The starting design is an antibody Fv against rubredoxin, a small protein that holds iron with four cysteines.

Target sequence: MGSSTSPRMEWIWHTEVDKMAKYECQVCGYVYDEAEGDPDNDIPAGTKWEDLPDDWVCPVCGASKDQFEKIED

Starting design: VH: QVQLQQSGAEVKKPGESLKISCKGSGYTFTKHLIGWVRQMPGKGLEWMGIIYPGISYIRYSPSFQGQVTISADKSISTAYMQWSSLKASDTAMYYCARTLTEEDEDGREVQISAFGIWGQGTMVTVSS VL: DIQMTQSPSTLSASVGDRVTITCRASQSIDNYLAWYQQKPGKAPKLLIYQASTLESGVPSRFSGSESGTEFTLTISSLQPDDFATYYCQQGKKGIYTFGQGTKLEIK

The predicted pose of the binder on its target:
């Protein structure tokens, strides 16, 4: 983030940050927040849902990704 | 084998604080959910909240949010419920209970939203 | 918030009767429904979880079923040990809600 950021680069950066989503475990209510990740299981902050490994599970209850729903505004 | 041992009965006065305990044994304490359930004399069961001690994940019933504090001490496999100022309407039996787990198709343990193991209960009586 | 409406509140029956207790959820809870039995002075005992799965050690005369948001506990042939209070409980999204209870009494 510098004063020399081109319009195209700034648009890309802004879009990525502004579109961080949250997903709720339908079993236990744990929220995967893309902005926070799951660092204790080696998922860094900013990891998008689609980039989570298919074998990632809810750190609370063990539910698989297909038991999560995206939280809408 | 798997047991939840609750602290003994309490007789208290309004305005006093109280912390009751639920000690788990025979299983890995940090890998299971513990719930708290109230039963007022002659009444039904009311869920108060749940804790996953492994990461201190806590959910409260809306009816009890701000009224009690749920916590755990992993080093002694013990969950707690705490009141800062008891009321006569807090007179009730309080149970802790642990959720079931089952293996999924991949061999992973999954929490089931049902309480399979129950403590014996702690009777709390609050009277002037 | 999901409401669980349990009926009847009280049920009188004789040994050998077929007994049905019903819970209705105010919205979809998938199969996240459990049934408990409680006798006076004792903690609840889990009977059925995931709407229809019998907990280990529970007699096969107990069964559970679901249709949409309606859930049913059936005792096929009532035994003396079955006189107790029964509760349903939903557990979707880490929020748990018990029904009001059904007291099953000897007639």
């Amino acid at each position: 983030m510098g004063s020399s950021t081109s319009p195209r680069m700034e648009w890309i950066w802004h879009t990525e940050v502004d579109k961080m989503a949250k997903y709720e475990c339908q079993v236990c209510g744990y929220v995967y927040d893309e902005a926070e990740g799951d660092p204790d299981n080696d998922i860094p902050a900013g990891t998008k849902w689609e980039d989570l490994p298919d074998d990632w599970v809810c750190p609370v209850c063990g539910a698989s990704k297909d038991q999560f729903e995206k939280i809408e505004d | 084998q798997v047991q939840l041992q609750q602290s003994g009965a309490e007789v208290k006065k309004p305005g006093e604080s109280l912390k009751i305990s639920c000690k788990g044994s025979g299983y890995t304490f940090t890998k299971h959910l513990i719930g708290w359930v109230r039963q007022m004399p002659g009444k039904g069961l009311e869920w108060m909240g749940i804790i996953y001690p492994g990461i201190s994940y806590i959910r409260y019933s809306p009816s009890f949010q701000g009224q009690v504090t749920i916590s755990a001490d992993k080093s002694i496999s013990t969950a707690y419920m705490q009141w800062s100022s008891l009321k006569a309407s807090d007179t009730a039996m309080y149970y802790c209970a642990r959720t079931l787990t089952e293996e999924d198709e991949d061999g992973r343990e999954v929490q089931i939203s049902a309480f399979g193991i129950w403590g014996q209960g702690t009777m709390v009586t609050v009277s002037s | 918030d999901i409401q669980m409406t349990q009926s009847p509140s009280t049920l009188s029956a004789s040994v050998g009767d077929r007994v049905t207790i019903t819970c209705r959820a105010s919205q979809s809870i998938d199969n996240y429904l459990a049934w408990y039995q409680q006798k006076p002075g004792k903690a609840p005992k889990l009977l059925i979880y995931q709407a229809s799965t019998l907990e280990s050690g529970v007699p096969s005369r107990f069964s559970g079923s679901e249709s949409g948001t309606e859930f049913t506990l059936t005792i096929s042939s009532l035994q003396p040990d079955d006189f107790a209070t029964y509760y349903c409980q939903q557990g979707k999204k880490g929020i748990y809600t018990f029904g009001q209870g059904t007291k099953l009494e000897i007639k």

All structures and binding outcomes here come from computation, and none has been measured. Residues are numbered sequentially along each chain, not by an antibody scheme.

The Fv sits across two cysteine-bearing target loops. At the first, heavy-chain Y57 hydrogen-bonds to the backbone of target C28, G29 and Y30. Light-chain K93 and G94 make backbone hydrogen bonds with target V27, and light-chain Y32 rests against that valine. At the second loop, heavy-chain L33, Y52, I55 and Y57 surround target V60. Nearby, heavy-chain Q111 pairs backbones with target C61, and heavy-chain R108 forms a salt bridge with target D55.

## Variant 1

The swaps are heavy-chain Y57→S / light-chain G94→L. The tyrosine bonds to the target backbone from C28 to Y30 and touches V60, while the glycine bonds to target V27. Predicted affinity falls, and the starting design remains the incumbent. No reliable pose emerges. Serine probably lacks the tyrosine's reach, but the two effects cannot be separated.

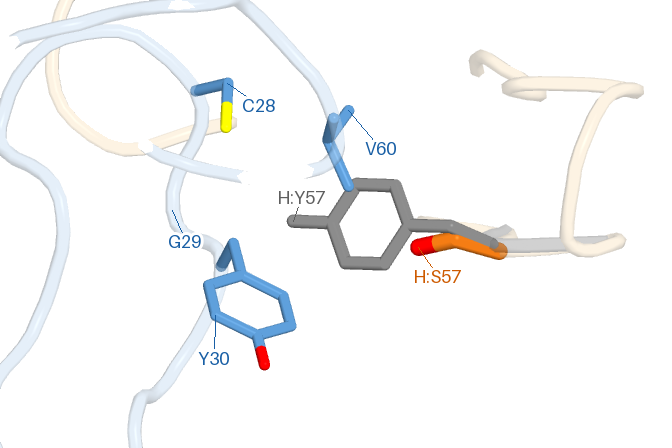
Heavy-chain Y57→S is overlaid on the earlier pose, with the old side chain gray, the new one orange, and target C28, G29, Y30 and V60 blue. These views use one predicted model apiece and draw its polar contacts as dashes; the text goes by what most predictions agree on, which may be fewer bonds.

## Variant 2

Light-chain G94→F puts a ring on the glycine that bonds to target V27. The swap is predicted to be tolerated, with no clear gain, so the incumbent stays. The ring meets target C28 and V60, but hydrogen bonds to target V27, G29, Y30 and C61 disappear. Added packing may roughly offset those losses.

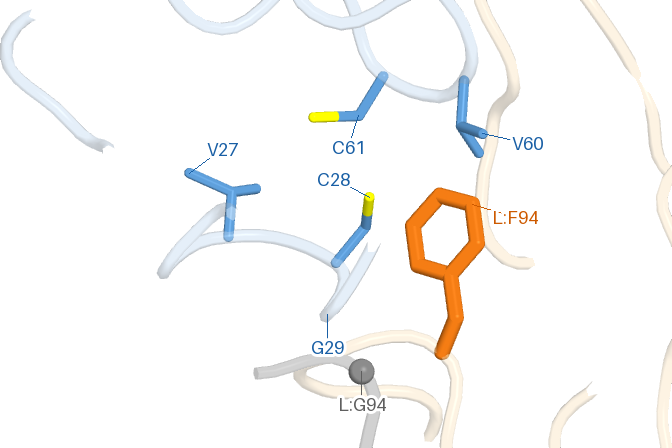
Light-chain G94→F is shown with target V27, C28, G29, V60 and C61.

## Variant 3

Light-chain G94→I gives the same backbone partner of target V27 a branched side chain. The variant underperforms the incumbent in silico. Its placement is too uncertain to read contacts from, though branching so near the backbone could strain the loop.

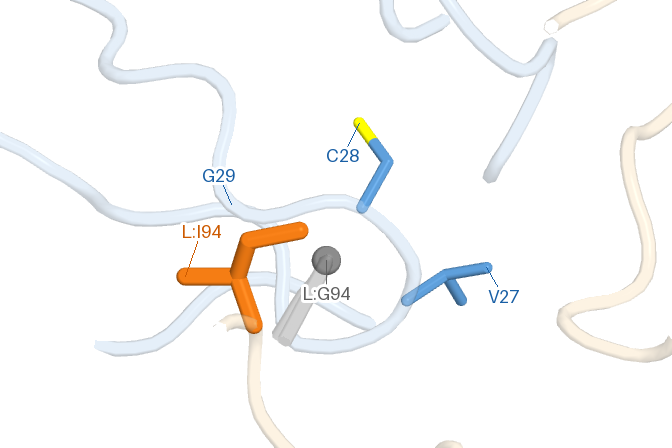
Light-chain G94→I is overlaid on the earlier pose beside target V27, C28 and G29.

## Variant 4

Heavy-chain Q111→I changes a CDR-H3 residue that lies against target C61 and pairs with its backbone. Predicted affinity rises, making this the incumbent. Isoleucine keeps both interactions, as a backbone bond needs no particular side chain. The contacts do not explain the gain.

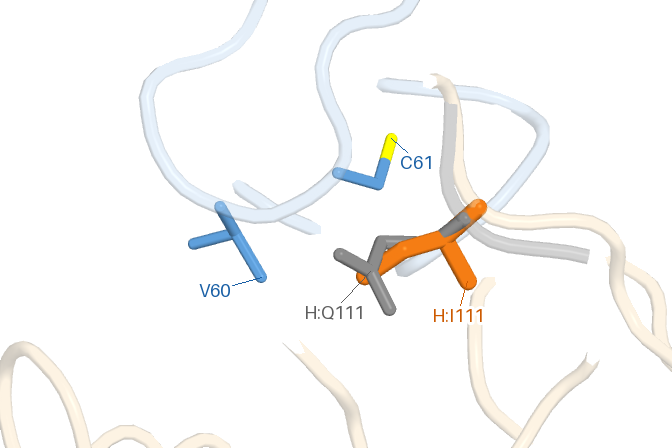
Heavy-chain Q111→I appears beside target V60 and C61.

## Variant 5

This variant combines heavy-chain Y57→I / E109→S with light-chain G91→F / G94→L. Y57 and G94 hydrogen-bond to the first target loop. E109 only grazes target C61 and G62, as G91 does target V27. The calculation strongly disfavors the set and yields no trustworthy pose. Losing the tyrosine's bonds and crowding the glycine sites are both plausible causes.

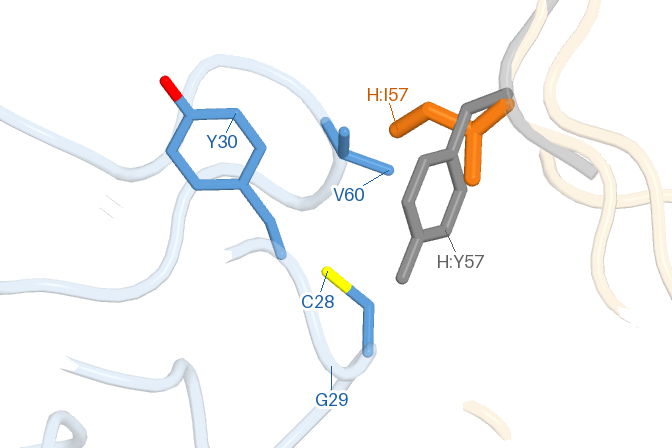
Heavy-chain Y57→I is overlaid on the earlier pose with target C28, G29, Y30 and V60.

## Variant 6

Heavy-chain Y52→I replaces a CDR-H2 ring that leans on target V60. The result is inferior by the score. Isoleucine still reaches V60 and heavy-chain R59 gains a bond to target C28, but light-chain Y32 leaves target V27. A flat ring may seat the Fv better than a branched chain does.

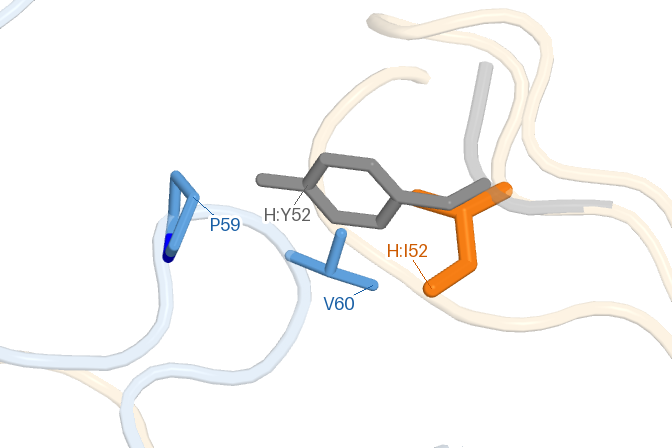
Heavy-chain Y52→I is drawn with target P59 and V60.

## Variant 7

Heavy-chain Y52→F / I111→F / G116→A accompany light-chain K93→G. Y52 touches target V60, I111 touches target C61, and G116 has no lasting contact. K93 forms a salt bridge with target E24, lies along E24 and Q26, and bonds to the backbone of Q26 and V27.

The combination is predicted to be damaging. Both phenylalanines preserve the earlier contacts, whereas glycine keeps only the Q26 bond. Light-chain K92 gains a salt bridge with target E69, but light-chain D30 brings a like charge near that glutamate. Losing K93 is a likely cost, though it is not isolated.

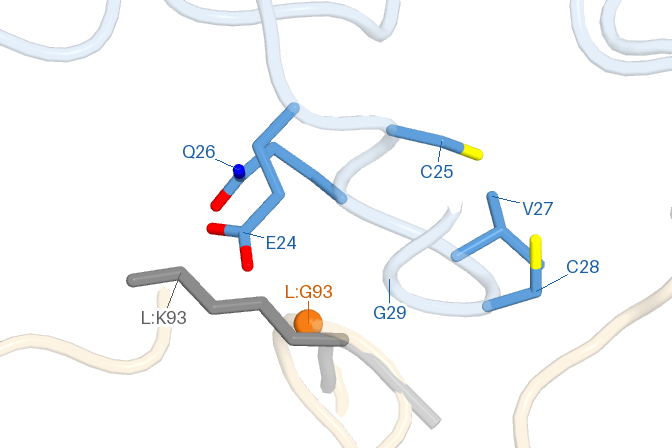
Light-chain K93→G is shown against target E24 through G29.

## Variant 8

Heavy-chain D104→T removes a CDR-H3 charge that has no steady target partner. The calculation favors it, and it becomes the incumbent. Threonine also stays off the target, but heavy-chain R108 gains a hydrogen bond to the backbone of target G62. The benefit may be indirect, through loop shape or less repulsion from this acidic target.

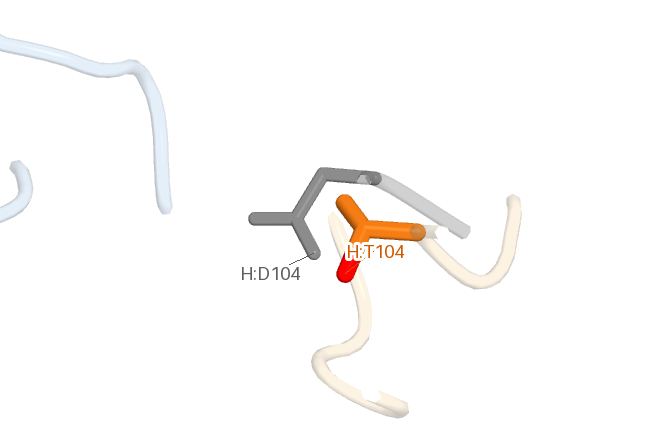
Heavy-chain D104→T is shown with no target residue near enough to draw.

## Variant 9

Heavy-chain I55→P alters another neighbor of target V60. Predicted affinity falls. Proline still touches V60, and heavy-chain Y52 and Y57 add contacts, but light-chain K93 loses its backbone bond to target V27. The rigid proline may reshape CDR-H2 and shift the fit across the interface.

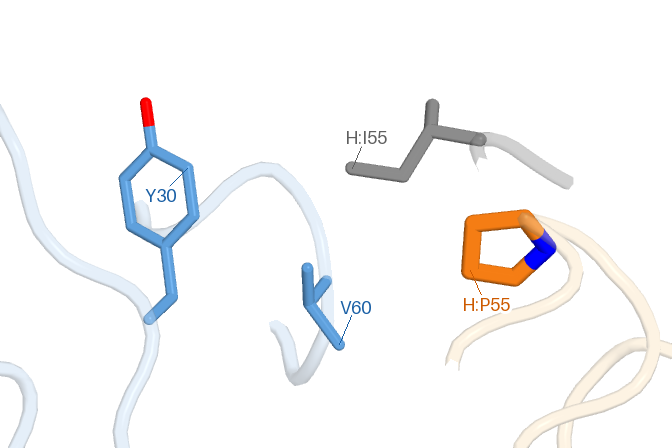
Heavy-chain I55→P appears with target Y30 and V60.

## Variant 10

The swaps are heavy-chain Y52→F / light-chain I29→V. The tyrosine rests on target V60, and the isoleucine makes no regular target contact. The pair outperforms the incumbent in silico and is carried forward. Phenylalanine keeps the V60 contact, suggesting that the hydroxyl is dispensable beside this nonpolar side chain. No new contact accounts for the gain, and neither swap can claim it alone.

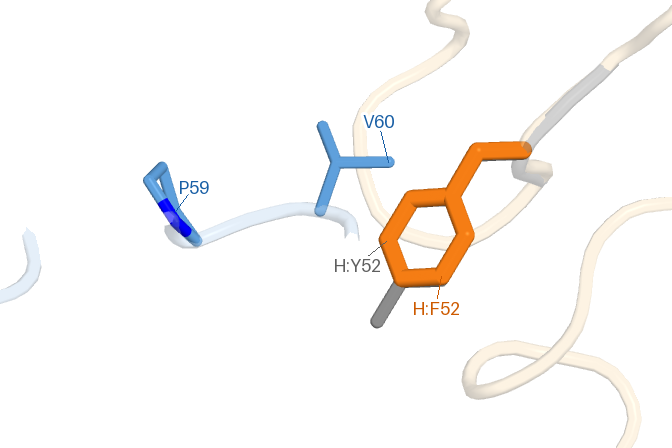
Heavy-chain Y52→F is drawn beside target P59 and V60.

## Variant 11

Heavy-chain T99→L / E103→L / I111→Q come with light-chain L33→F. Of the old residues, only I111 steadily engages the target, at C61. The variant is superior by the score and takes over as incumbent.

The restored glutamine keeps the C61 contacts and adds a hydrogen bond to the backbone of target V60, which isoleucine's side chain cannot make. Heavy-chain L33 replaces I55 in packing against V60. The other three swaps remain off the target. Since isoleucine is favored over glutamine in variant 4, they may matter by repositioning the loops, but the credit cannot be divided.

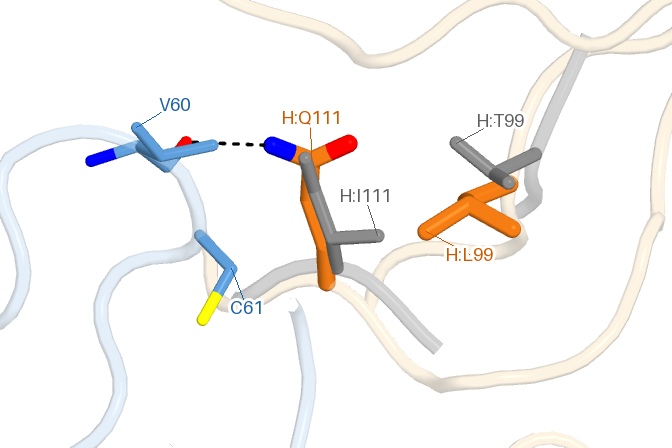
Heavy-chain I111→Q / T99→L are shown with target V60 and C61.

## Variant 12

Heavy-chain S113→Y enlarges a CDR-H3 residue that just brushes target V27. Predicted affinity falls sharply. Tyrosine now presses on V27 and heavy-chain I55 gains contacts, but light-chain Y32 loses target Q26 and V27, and light-chain K93 stops packing against target E24. The ring appears to push the light chain out of place.

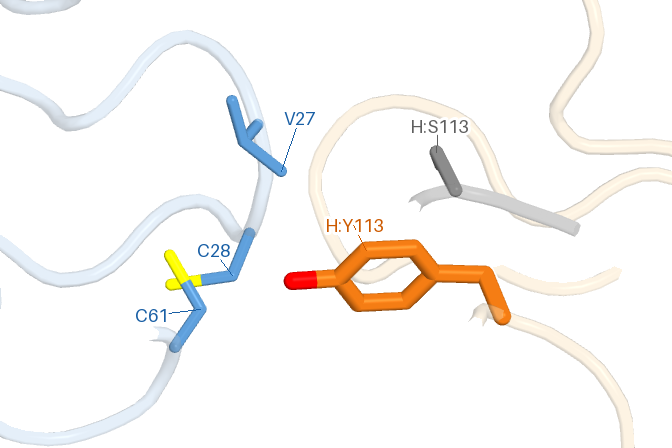
Heavy-chain S113→Y appears beside target V27, C28 and C61.

## Variant 13

Heavy-chain S113→G removes the same small side chain at the edge of target V27. The calculation disfavors the swap. The faint contact disappears with no other change in the interface. Serine may fill a small space or steady a loop that glycine leaves too flexible.

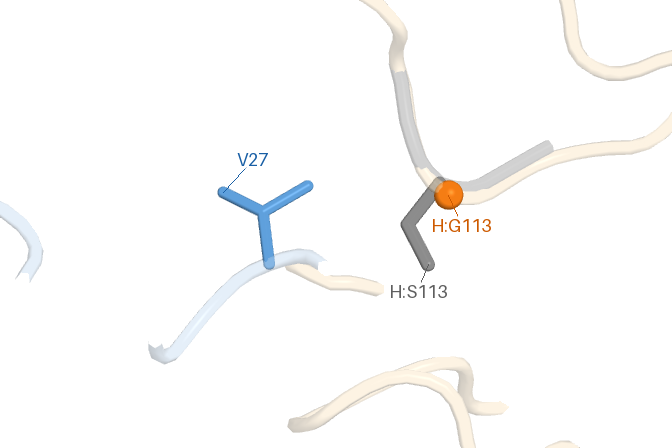
Heavy-chain S113→G is drawn with target V27.

## Variant 14

The heavy-chain swaps are K31→I / L33→T / R108→Y / S113→F. K31 skims target V60 and L33 packs against it, while R108 bonds to target G62 and S113 brushes target V27. The set is predicted to be severely damaging.

Positions 31 and 108 lose touch with the target, and T33 scarcely reaches V60. F113 meets target V27 and C28, and heavy-chain I55 and R59 gain contacts, but heavy-chain V110 and Q111 release target G62 and C61. Bulk at 113 may again distort the fit, although the other swaps could contribute.

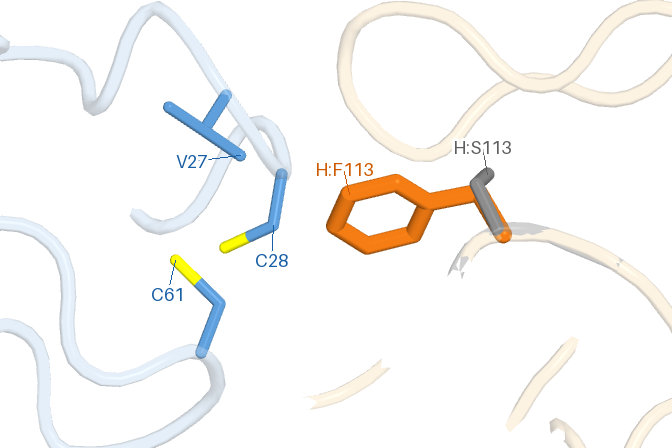
Heavy-chain S113→F is shown with target V27, C28 and C61, with the old binder overlaid on the new pose.

## Variant 15

Heavy-chain F52→V trades the ring on target V60 for a short branched chain. The variant underperforms in silico. Valine still touches V60, but heavy-chain L33 and Y57 no longer do, and light-chain Y32 gains a bond to target Q67. Together with variant 6, this suggests that position 52 needs a ring's size and shape as well as nonpolar character.

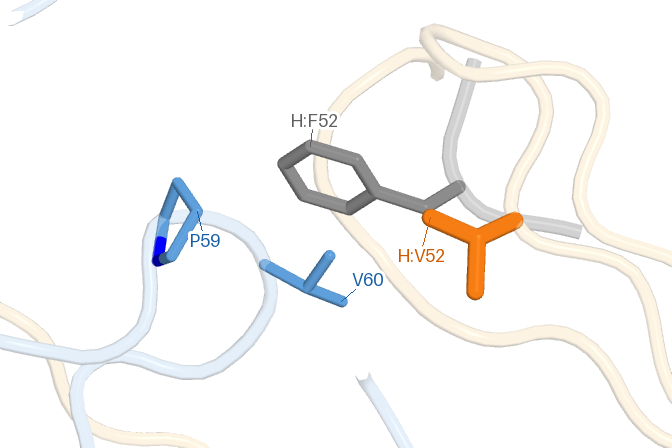
Heavy-chain F52→V appears with target P59 and V60.

## Variant 16

This variant carries heavy-chain I55→A / light-chain V29→I. By now I55 only skims target Y30 and V60, and V29 has no stable target contact. Predicted affinity is essentially unchanged, and the incumbent stays. Neither new residue engages the target. Both positions seem permissive here, unless their effects cancel.

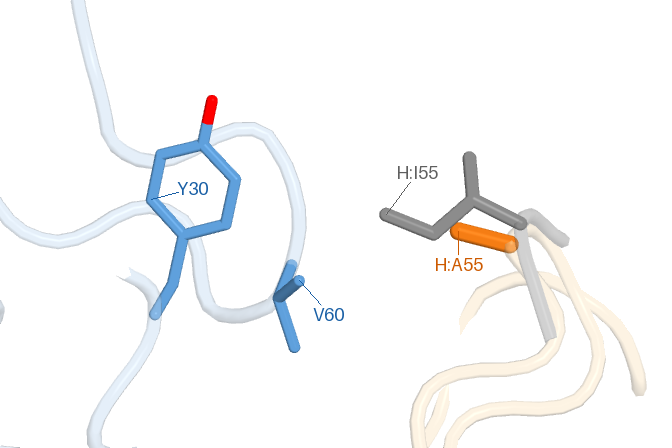
Heavy-chain I55→A is drawn beside target Y30 and V60.

## Variant 17

Light-chain G94→V changes the glycine that pairs with the backbone of target V27. The result is far inferior by the score. Valine lies against target C28 and G29, but the V27 bond is gone. Despite new contacts elsewhere, packing is lost between heavy-chain Y57 and target V60, light-chain Y32 and target V27, and light-chain K93 and target E24. As with isoleucine, branching probably prevents the close backbone approach.

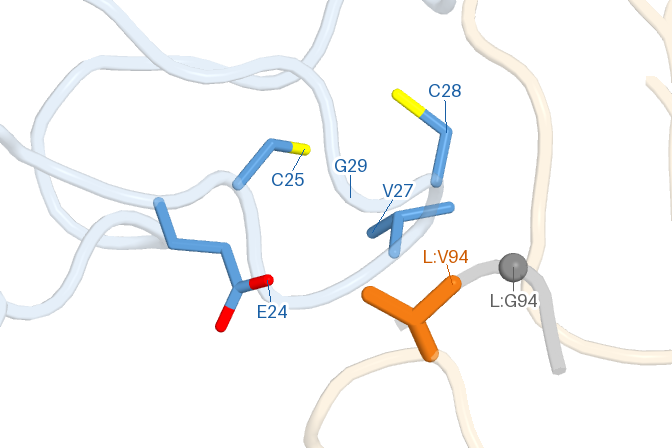
Light-chain G94→V is shown with target E24, C25, V27, C28 and G29.

## Variant 18

The swaps are heavy-chain Y57→S / light-chain K93→Y. Y57 bonds to the target backbone from C28 to Y30, and K93 holds target E24 and Q26. Predicted affinity falls steeply, and no dependable pose is found. The likely cause is the loss of the tyrosine's reach, the lysine's charge, or both.

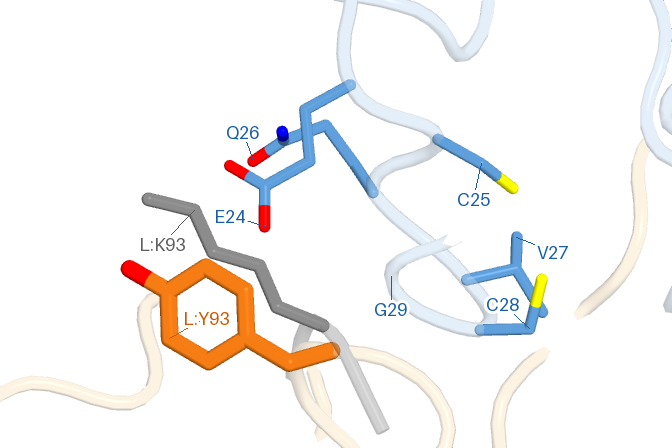
Light-chain K93→Y is overlaid on the earlier pose beside target E24 through G29.

## The final design

The best design is variant 11: VH: QVQLQQSGAEVKKPGESLKISCKGSGYTFTKHLIGWVRQMPGKGLEWMGIIFPGISYIRYSPSFQGQVTISADKSISTAYMQWSSLKASDTAMYYCARLLTELTEDGREVQISAFGIWGQGTMVTVSS VL: DIQMTQSPSTLSASVGDRVTITCRASQSVDNYFAWYQQKPGKAPKLLIYQASTLESGVPSRFSGSESGTEFTLTISSLQPDDFATYYCQQGKKGIYTFGQGTKLEIK

It differs from the start by heavy-chain Y52→F / T99→L / E103→L / D104→T and light-chain I29→V / L33→F. Its predicted affinity is far higher than the starting design's, and its interface is modelled with moderate confidence.

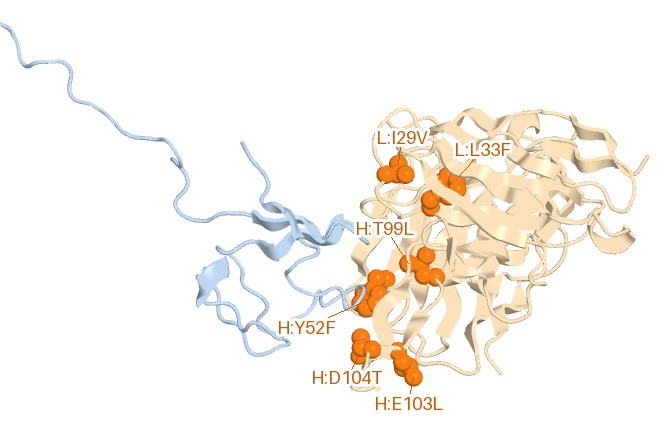
The final complex is shown with the target pale blue, the binder pale orange, and side chains that differ from the start as orange spheres.

## What the target wants

The predictions favor a binder that hydrogen-bonds to the backbone of both cysteine loops and covers target V27 and V60. At the first loop, they favor tyrosine at heavy-chain 57, lysine at light-chain 93 facing target E24, and glycine at light-chain 94, although the first two are only ever replaced alongside other swaps. Light-chain Y32 covers V27, with a small serine at heavy-chain 113 close by.

At the second loop, they favor an aromatic ring at heavy-chain 52, joined by heavy-chain L33 on target V60. Heavy-chain 111 pairs backbones with target C61 as either glutamine or isoleucine, and heavy-chain R108 and V110 meet target G62. Removing acidic CDR-H3 residues outside the interface also appears useful, though only heavy-chain D104→T shows this alone.

The calculation disfavors rings or glycine at heavy-chain 113, valine or isoleucine at heavy-chain 52 or light-chain 94, and proline at heavy-chain 55. Extra packing brings no predicted gain in these variants when it displaces the existing backbone hydrogen bonds.